# Mutating a nanobody against a KTSC domain-containing protein

The target is a KTSC domain-containing protein from Alteribacter.

Target sequence: MLNQPVKQTYYKVHKVTNSIEQKTVEHERTLTMDQNEIQTAHRSFKFKDVFDISYRPLQEEEGLLYLHTSKGVYSYMVKDDPAPFIDAFKKLDRQES

Starting nanobody, numbered sequentially rather than by an antibody scheme: QVQLVESGGGLVQPGGSLRLSCAASRSFDSNIIMGWYRQAPGKERESVASHIPDMPPVYADSVKGRFTISRDNAKNTVYLQMNSLKPEDTAVYYCTTRDVLIGGYSWGQGTQVTVSS

The predicted pose of the binder on its target:
């Protein structure tokens, strides 16, 4: 059991277009996990519906965190080490299965 | 704006095989997750298989070892090889795409797979 929810910072990327140029904008968001669910800014996954969490490094301090769920694979850009979040998931998954 | 067309569904006996195809109208950037979902009558739509850039494919537990997802970039096509089919695999199968950074789903119209004796 977790004493407090575990958090992972991620960045939502979108493109902003004006009359002449296109820019990429990033907004800081948070994934929050407890024994019941994993929440994002825009959706919630029941913990039992998340089968695995994996990580693909891109460059130095950036990478993609993947949630493998019954509703598909969801990707989140992260800029810090997601190992604590992934390890917490694996600990809870062993207890809940 | 990508259009997806599934094909290869049909009626097959238990233990049989089918290969589903999903043709995309345009080539993709390398940052696209391709996936197969299915929906049986009265059930929620569920993920079956996902092809993730530079990562091993992901499968639902119910299909591991029986289904294989693959991608042919030259043909802009993703495939689902379905072996050892069971009646519980009966569903409409949908192909999807999603960008790993910005999201945005495209869906096909679906192809019916029926596994019955």
């Amino acid at each position: 059991m977790l004493n407090q929810p575990v958090k992972q910072t991620y960045y939502k990327v979108h493109k902003v277009t004006n009359s002449i140029e296109q820019k990429t904008v990033e907004h800081e968001r948070t994934l929050t996990m407890d024994q019941n669910e994993i929440q994002t800014a825009h959706r919630s996954f029941k913990f039992k519906d998340v089968f695995d969490i994996s990580y693909r490094p891109l460059q130095e301090e950036e990478g993609l965190l993947y949630l493998h769920t019954s509703k598909g694979v969801y990707s989140y850009m992260v800029k810090d080490d997601p190992a604590p979040f992934i390890d917490a998931f694996k600990k809870l998954d062993r207890q809940e299965s | 704006q990508v259009q997806l067309v599934e094909s290869g569904g049909g009626l097959v006996q238990p233990g049989g095989s089918l290969r589903l195809s999903c043709a995309a109208s345009r080539s993709f950037d390398s940052n696209i997750i391709m996936g197969w979902y299915r929906q049986a009558p009265g059930k929620e739509r569920e993920s079956v298989a996902s092809h993730i850039p530079d990562m091993p494919p992901v499968y639902a537990d119910s299909v591991k070892g029986r289904f294989t997802i693959s991608r042919d970039n030259a043909k802009n096509t993703v495939y689902l090889q379905m072996n050892s089919l069971k009646p519980e695999d009966t569903a409409v199968y949908y192909c999807t795409t999603r960008d790993v950074l910005i999201g945005g789903y495209s869906w096909g119209q679906g192809t019916q797979v029926t596994v019955s004796s």

Every structure and outcome here is a computed prediction, with no binding measurement behind it.

## Val100Ile

Val100, in the nanobody's CDR3, rests against target Leu64 and makes a backbone hydrogen bond to target Ser75. What does a slightly longer side chain do here?

Result: The mutation is predicted to be harmless. Isoleucine keeps the same contacts, and its extra carbon seems to add nothing. The starting design remains the running best.

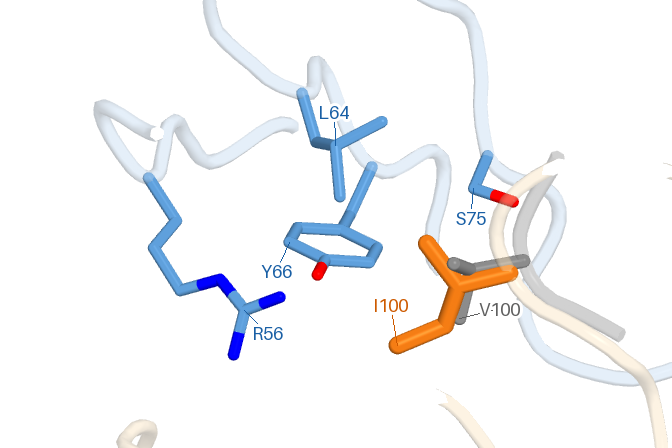
Val100Ile near target Arg56, Leu64, Tyr66 and Ser75, with the old side chain gray, the new one orange and target residues blue. Throughout, dashed lines are the polar contacts of just the one model drawn; the text goes by what most predictions agree on, which may be fewer bonds.

## Ile33Asn

Ile33, in the nanobody's CDR1, lies against target Tyr66 and Val73. How does a polar residue of similar size compare?

Result: Asparagine is predicted to destabilize the complex and is not kept. The variant has no reliable binding pose, so its contacts are unknown. An amide is probably a poor partner for this nonpolar patch.

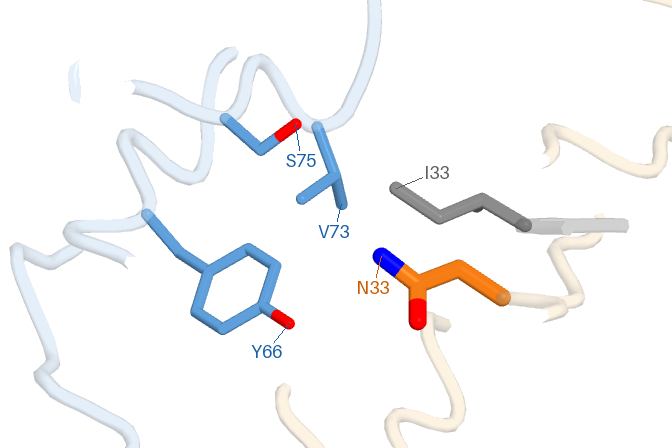
Ile33Asn with target Tyr66, Val73 and Ser75.

## Ser50Ile, Arg98Ser and Tyr105Trp

The nanobody's Ser50, in CDR2, grazes target Val73. In CDR3, Arg98 hydrogen-bonds to that valine's backbone and leans on target Tyr74, while Tyr105 only brushes both. What happens when all three change?

Result: The combination is predicted to be harmful, so the starting design stays. No trustworthy pose emerges. Losing the arginine's hydrogen bond could matter, as could the added bulk elsewhere, but the effects cannot be separated.

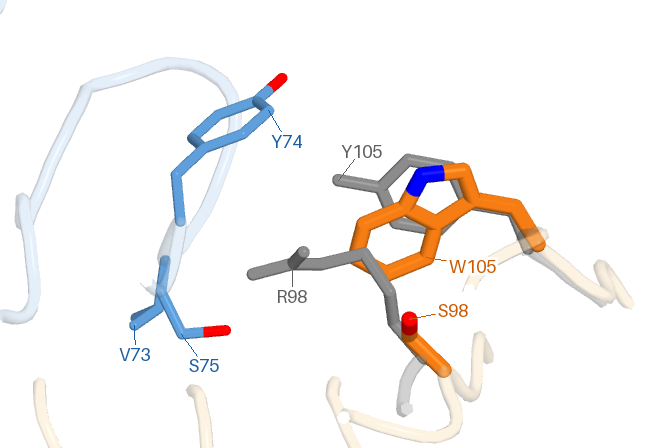
Tyr105Trp and Arg98Ser, laid onto the earlier design's pose, with target Val73, Tyr74 and Ser75.

## Ser30Ile, Met55Leu and Asp99Tyr

On the nanobody, Ser30 in CDR1 has no lasting target contact. Met55 in CDR2 skims target Ser54, Tyr55, Arg56 and Tyr66, and Asp99 in CDR3 skims target Ser75. How do isoleucine, leucine and tyrosine fare in their places?

Result: Together they are predicted to stabilize the complex, and this variant becomes the running best. Ile30 meets target Arg56 and Leu55 settles against target Tyr66, while Tyr99 finds no steady partner.

Elsewhere, nanobody Ser50 gains a hydrogen bond to target His68, and nanobody Ser47 and Val58 pick up target Ser70 and Asp52, respectively. Nanobody Ile52 loses target Val73, and Val100 loses its bond to target Ser75. Better nonpolar packing may explain the gain, though no single mutation can be credited.

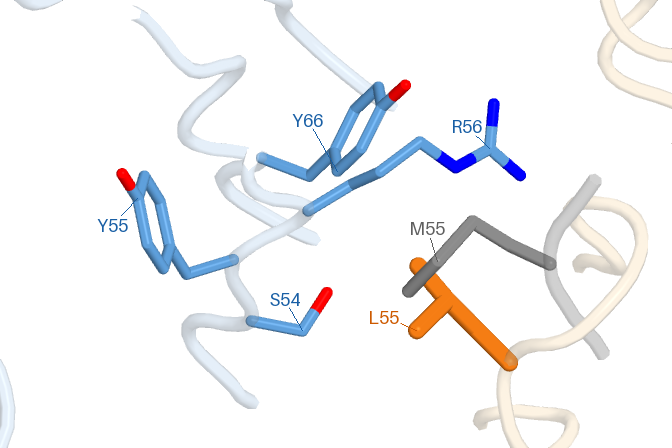
Met55Leu with target Ser54, Tyr55, Arg56 and Tyr66.

## Ile30Thr

The nanobody's new Ile30 sits against target Arg56. What changes with a smaller, hydroxyl-bearing side chain?

Result: Predicted stability is about the same, and Ile30 stays. Threonine trades the packing for a backbone hydrogen bond to target Arg56. Nanobody Arg98 and Val100 gain hydrogen bonds to target Ser75, while Leu101 slips off target Ser75 and Tyr76. These changes may roughly cancel.

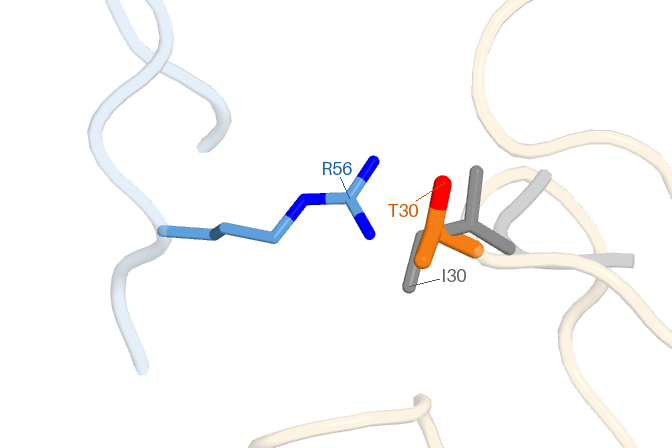
Ile30Thr beside target Arg56.

## Ser50Asp, Ile52Arg and Val100Phe

In the nanobody's CDR2, Ser50 hydrogen-bonds to target His68 and Ile52 touches target Tyr66. Its Val100 contacts target Leu64 and Tyr66. What do two charges and an aromatic ring do here?

Result: This variant is predicted to destabilize the complex severely and is dropped. It has no dependable pose. Burying charges or crowding target Tyr66 could be costly, but the responsible mutation is unknown.

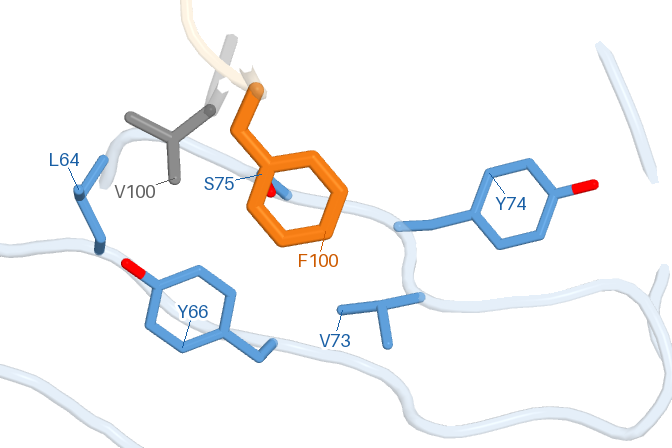
Val100Phe, laid onto the earlier design's pose, with target Leu64, Tyr66, Val73, Tyr74 and Ser75.

## Ile30Thr, Ile52Tyr and Leu101Pro

Nanobody Ile30 touches target Arg56, and Ile52 touches target Tyr66. Leu101, in CDR3, spreads across target Leu64, Ser75, Tyr76 and Met77. How does the interface respond to this trio?

Result: The set is predicted to be very harmful, with no convincing pose, and the running best is unchanged. Ile30Thr was neutral alone, so suspicion falls on the others. Tyrosine may be too large, and proline restricts the backbone and removes its hydrogen-bond donor.

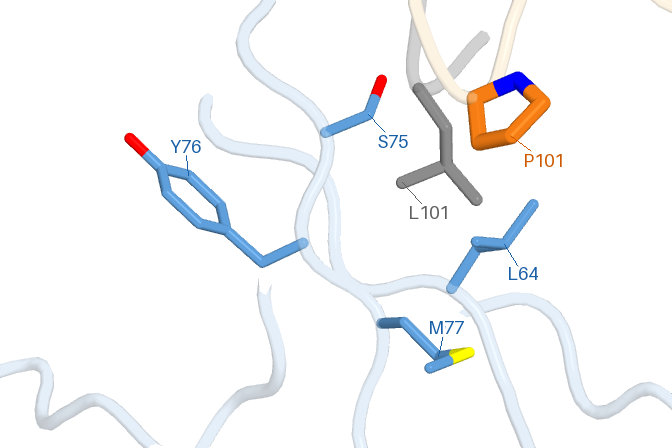
Leu101Pro, laid onto the earlier design's pose, with target Leu64, Ser75, Tyr76 and Met77.

## Asp54Gly

Nanobody Asp54, in CDR2, forms a salt bridge with target Arg56 in the starting design but only grazes it in the running best. What follows from removing its side chain?

Result: The change is predicted to be harmless, though it is not adopted. Glycine also just brushes the arginine, which suggests the charge contributes little in this design.

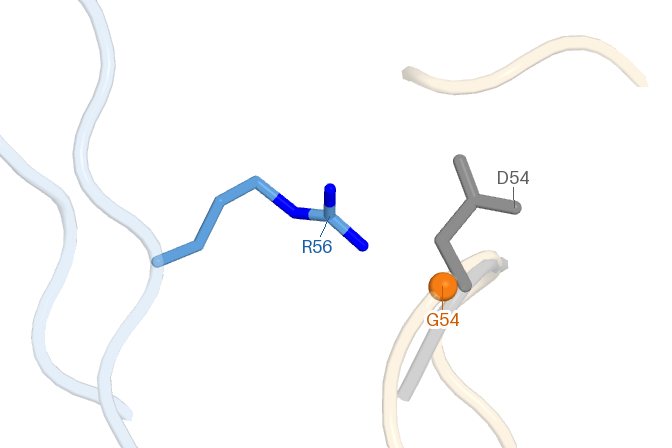
Asp54Gly beside target Arg56.

## Tyr105Phe

In the running best, nanobody Tyr105 hydrogen-bonds to the backbone of target Val73. What is the effect of deleting its hydroxyl?

Result: The complex is predicted to be about as stable as before, and Tyr105 stays. Phenylalanine has no steady target contact, while nanobody Leu101 gains a backbone hydrogen bond to target Ser75. The tyrosine's bond appears dispensable or easily offset.

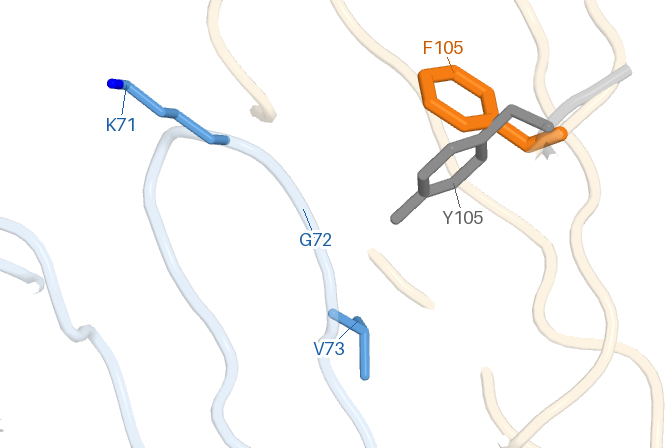
Tyr105Phe with target Lys71, Gly72 and Val73.

## Leu55Ser

Nanobody Leu55 nestles against the ring of target Tyr66. How does a small polar residue do in that spot?

Result: Serine is predicted to destabilize the complex strongly, so leucine stays. The variant cannot be placed on the target with confidence. Methionine and leucine both support a pose, so this position likely needs a sizable nonpolar side chain.

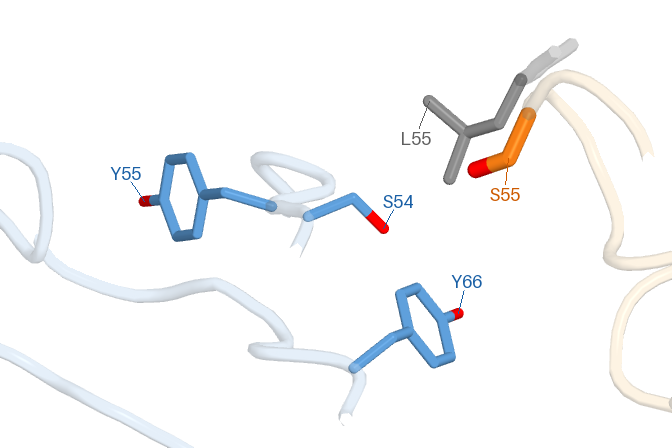
Leu55Ser with target Ser54, Tyr55 and Tyr66.

## Leu101Tyr

Nanobody Leu101 contacts target Leu64, Ser75, Tyr76 and Met77. What does an aromatic side chain make of this surface?

Result: The swap is predicted to be neutral and is not carried forward. Tyrosine lies against target Leu58 and Leu64 instead, and nanobody Arg98 gains a hydrogen bond to target Ser75. Nanobody Ile30, Ile33 and Val100 lose their packing with target Arg56, Tyr66 and Leu64, respectively. The ring seems to rearrange contacts without a net benefit.

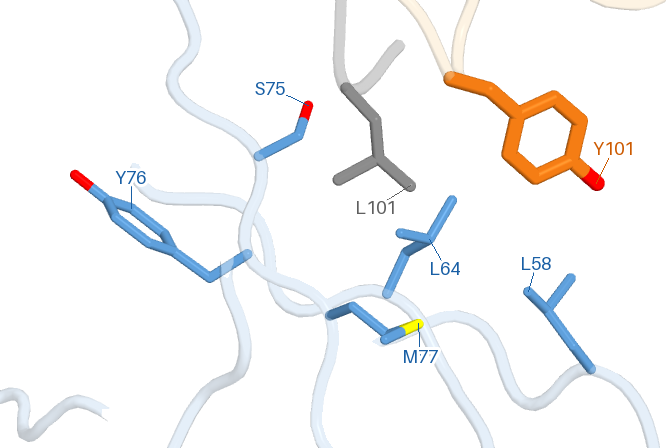
Leu101Tyr with target Leu58, Leu64, Ser75, Tyr76 and Met77.

## Tyr105Gln

Nanobody Tyr105 still bonds to the backbone of target Val73. What if a flexible amide replaces the whole ring?

Result: Glutamine is predicted to be harmless, and the running best stands. Like phenylalanine, it makes no lasting contact, and nanobody Leu101 again gains its bond to target Ser75. Neither the ring nor the hydroxyl looks essential.

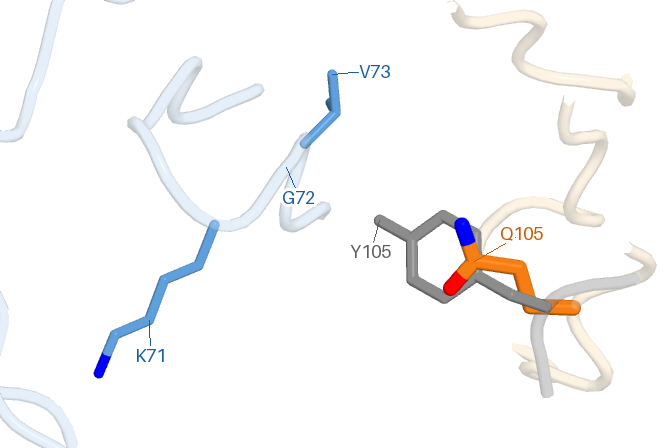
Tyr105Gln with target Lys71, Gly72 and Val73.

## Asn31Phe

Asn31, in the nanobody's CDR1, has no consistent contact with the target. What does a large nonpolar ring do there?

Result: The mutation is predicted to be helpful and joins the running best. Phe31 reaches target Leu58 and Leu64, probably shielding these greasy side chains from water. Nanobody Val100 also comes to rest on target Ser75, and Leu101 forms a backbone hydrogen bond to the same serine.

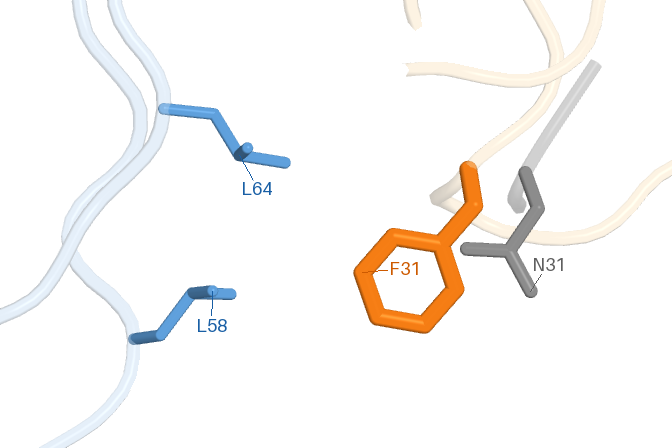
Asn31Phe with target Leu58 and Leu64.

## Pro53Ser

Pro53, in the nanobody's CDR2, hydrogen-bonds through its backbone to target Arg56. How does a more flexible residue compare?

Result: Serine is predicted to destabilize the complex, and proline is retained. Ser53 hardly reaches the arginine, and nanobody Ile33, Val100 and Leu101 lose their packing with target Tyr66, Ser75 and Met77, respectively. Proline's rigidity may hold the loop in a shape that supports the wider interface.

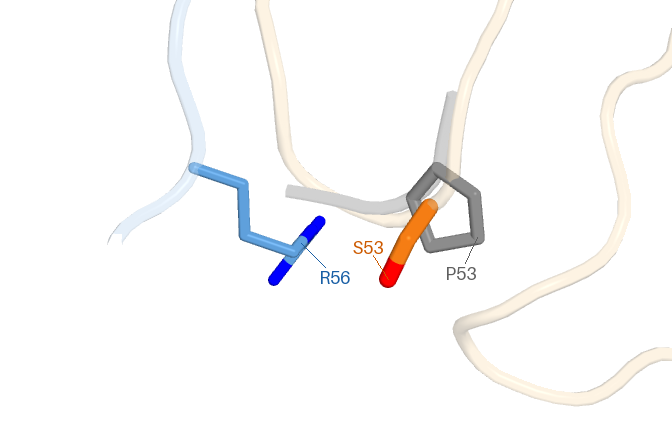
Pro53Ser beside target Arg56.

## Ser50Thr

Nanobody Ser50 makes a hydrogen bond to target His68. What difference does an added methyl group make?

Result: The mutation is predicted to be harmful, so Ser50 stays. Threonine presses against target Val73 and no longer bonds to the histidine, while nanobody Val100 loses contact with target Ser75. The branch may turn the hydroxyl away from its partner. The earlier variants with isoleucine or aspartate here are consistent with a tight site, although they carry other mutations.

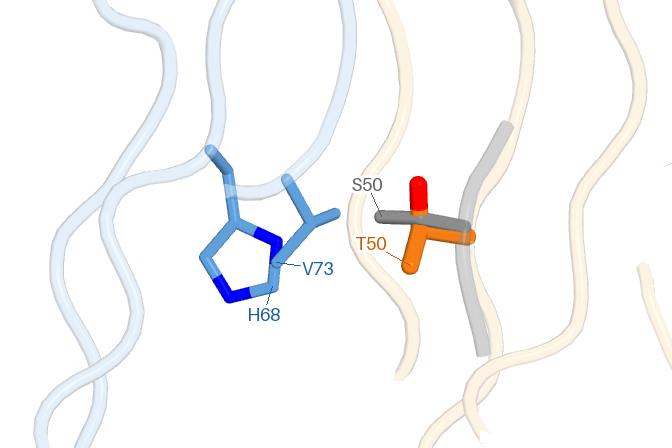
Ser50Thr with target His68 and Val73.

## Val58Ala

Val58, in the nanobody's CDR2, touches target Asp52 and His68. What happens when it is trimmed to a methyl group?

Result: Alanine is predicted to stabilize the complex, giving a new running best. It keeps the contact with target His68 and lets go of target Asp52. Nanobody Ile30 gains a backbone hydrogen bond to target Arg56 and Leu55 reaches target Tyr55, although Leu101 loses target Met77. Less bulk beside the charged aspartate may let the nanobody seat more comfortably.

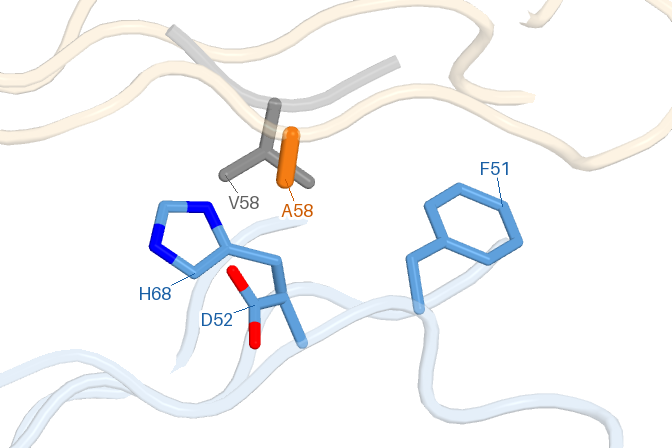
Val58Ala with target Phe51, Asp52 and His68.

## Arg98His

Nanobody Arg98 hydrogen-bonds to the backbone of target Val73. How does a shorter, mostly uncharged side chain fare?

Result: Histidine is predicted to be helpful and is carried forward. It makes the same hydrogen bond, so the contacts do not explain the gain. One possibility is that a compact ring costs less to hold in place than a long, charged arginine.

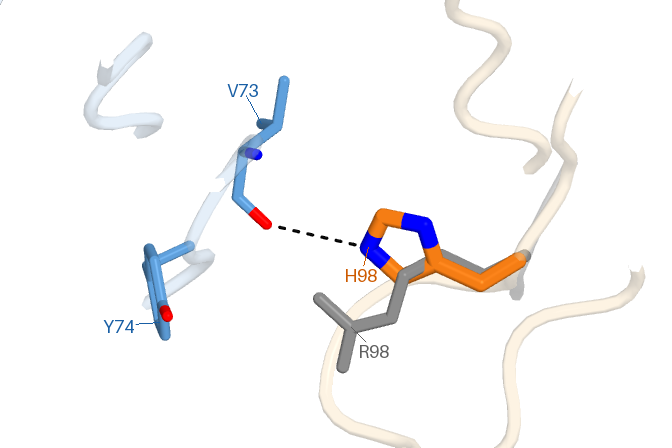
Arg98His with target Val73 and Tyr74.

## The best design

The overall best combines Ser30Ile, Asn31Phe, Met55Leu, Val58Ala, Arg98His and Asp99Tyr. It is predicted to form a much more stable complex than the starting nanobody, and its interface is modelled with confidence.

Final sequence: QVQLVESGGGLVQPGGSLRLSCAASRSFDIFIIMGWYRQAPGKERESVASHIPDLPPAYADSVKGRFTISRDNAKNTVYLQMNSLKPEDTAVYYCTTHYVLIGGYSWGQGTQVTVSS

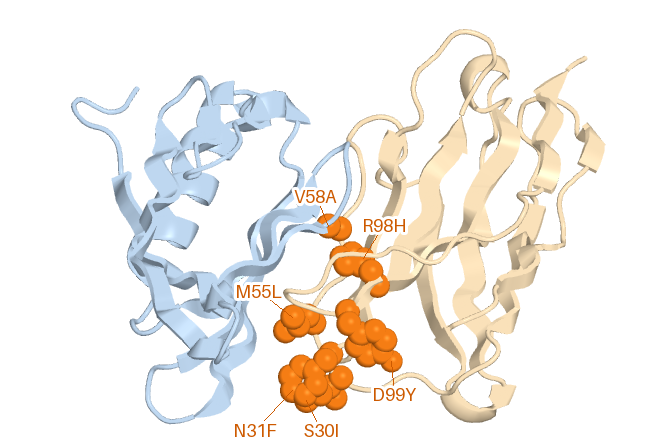
The whole final complex, with the target pale blue, the nanobody pale orange and the side chains that differ from the start as orange spheres.

## What this target wants from a binder

The predictions favor nonpolar cover over the target's strands, centered on Tyr66. Nanobody Ile33, Ile52, Leu55 and Val100 surround that ring, and the evidence for needing nonpolar side chains is clearest at positions 33 and 55. An aromatic residue at nanobody position 31 extends the cover to target Leu58 and Leu64, while Leu101 spans target Leu64, Ser75 and Tyr76.

Around this patch, the predictions favor compact residues and well-placed hydrogen bonds. On the nanobody, that means serine at 50 and alanine at 58 beside target His68, proline at 53 for the backbone bond to target Arg56, and histidine at 98 for the backbone of target Val73. Framework residues Tyr37 and Ser47 bond to the backbone of the target's loop at Lys71 and Ser70, though no variant tests them.

Some nanobody positions have latitude: isoleucine or threonine at 30, aspartate or glycine at 54, valine or isoleucine at 100, leucine or tyrosine at 101, and tyrosine, phenylalanine or glutamine at 105.

The predictions argue against small polar residues at nanobody positions 33 and 55, branching at 50 and replacing Pro53 with serine. Charges at 50 and 52, large rings at 52 and 100, serine at 98 and proline at 101 also deserve caution, although each appears only alongside other mutations.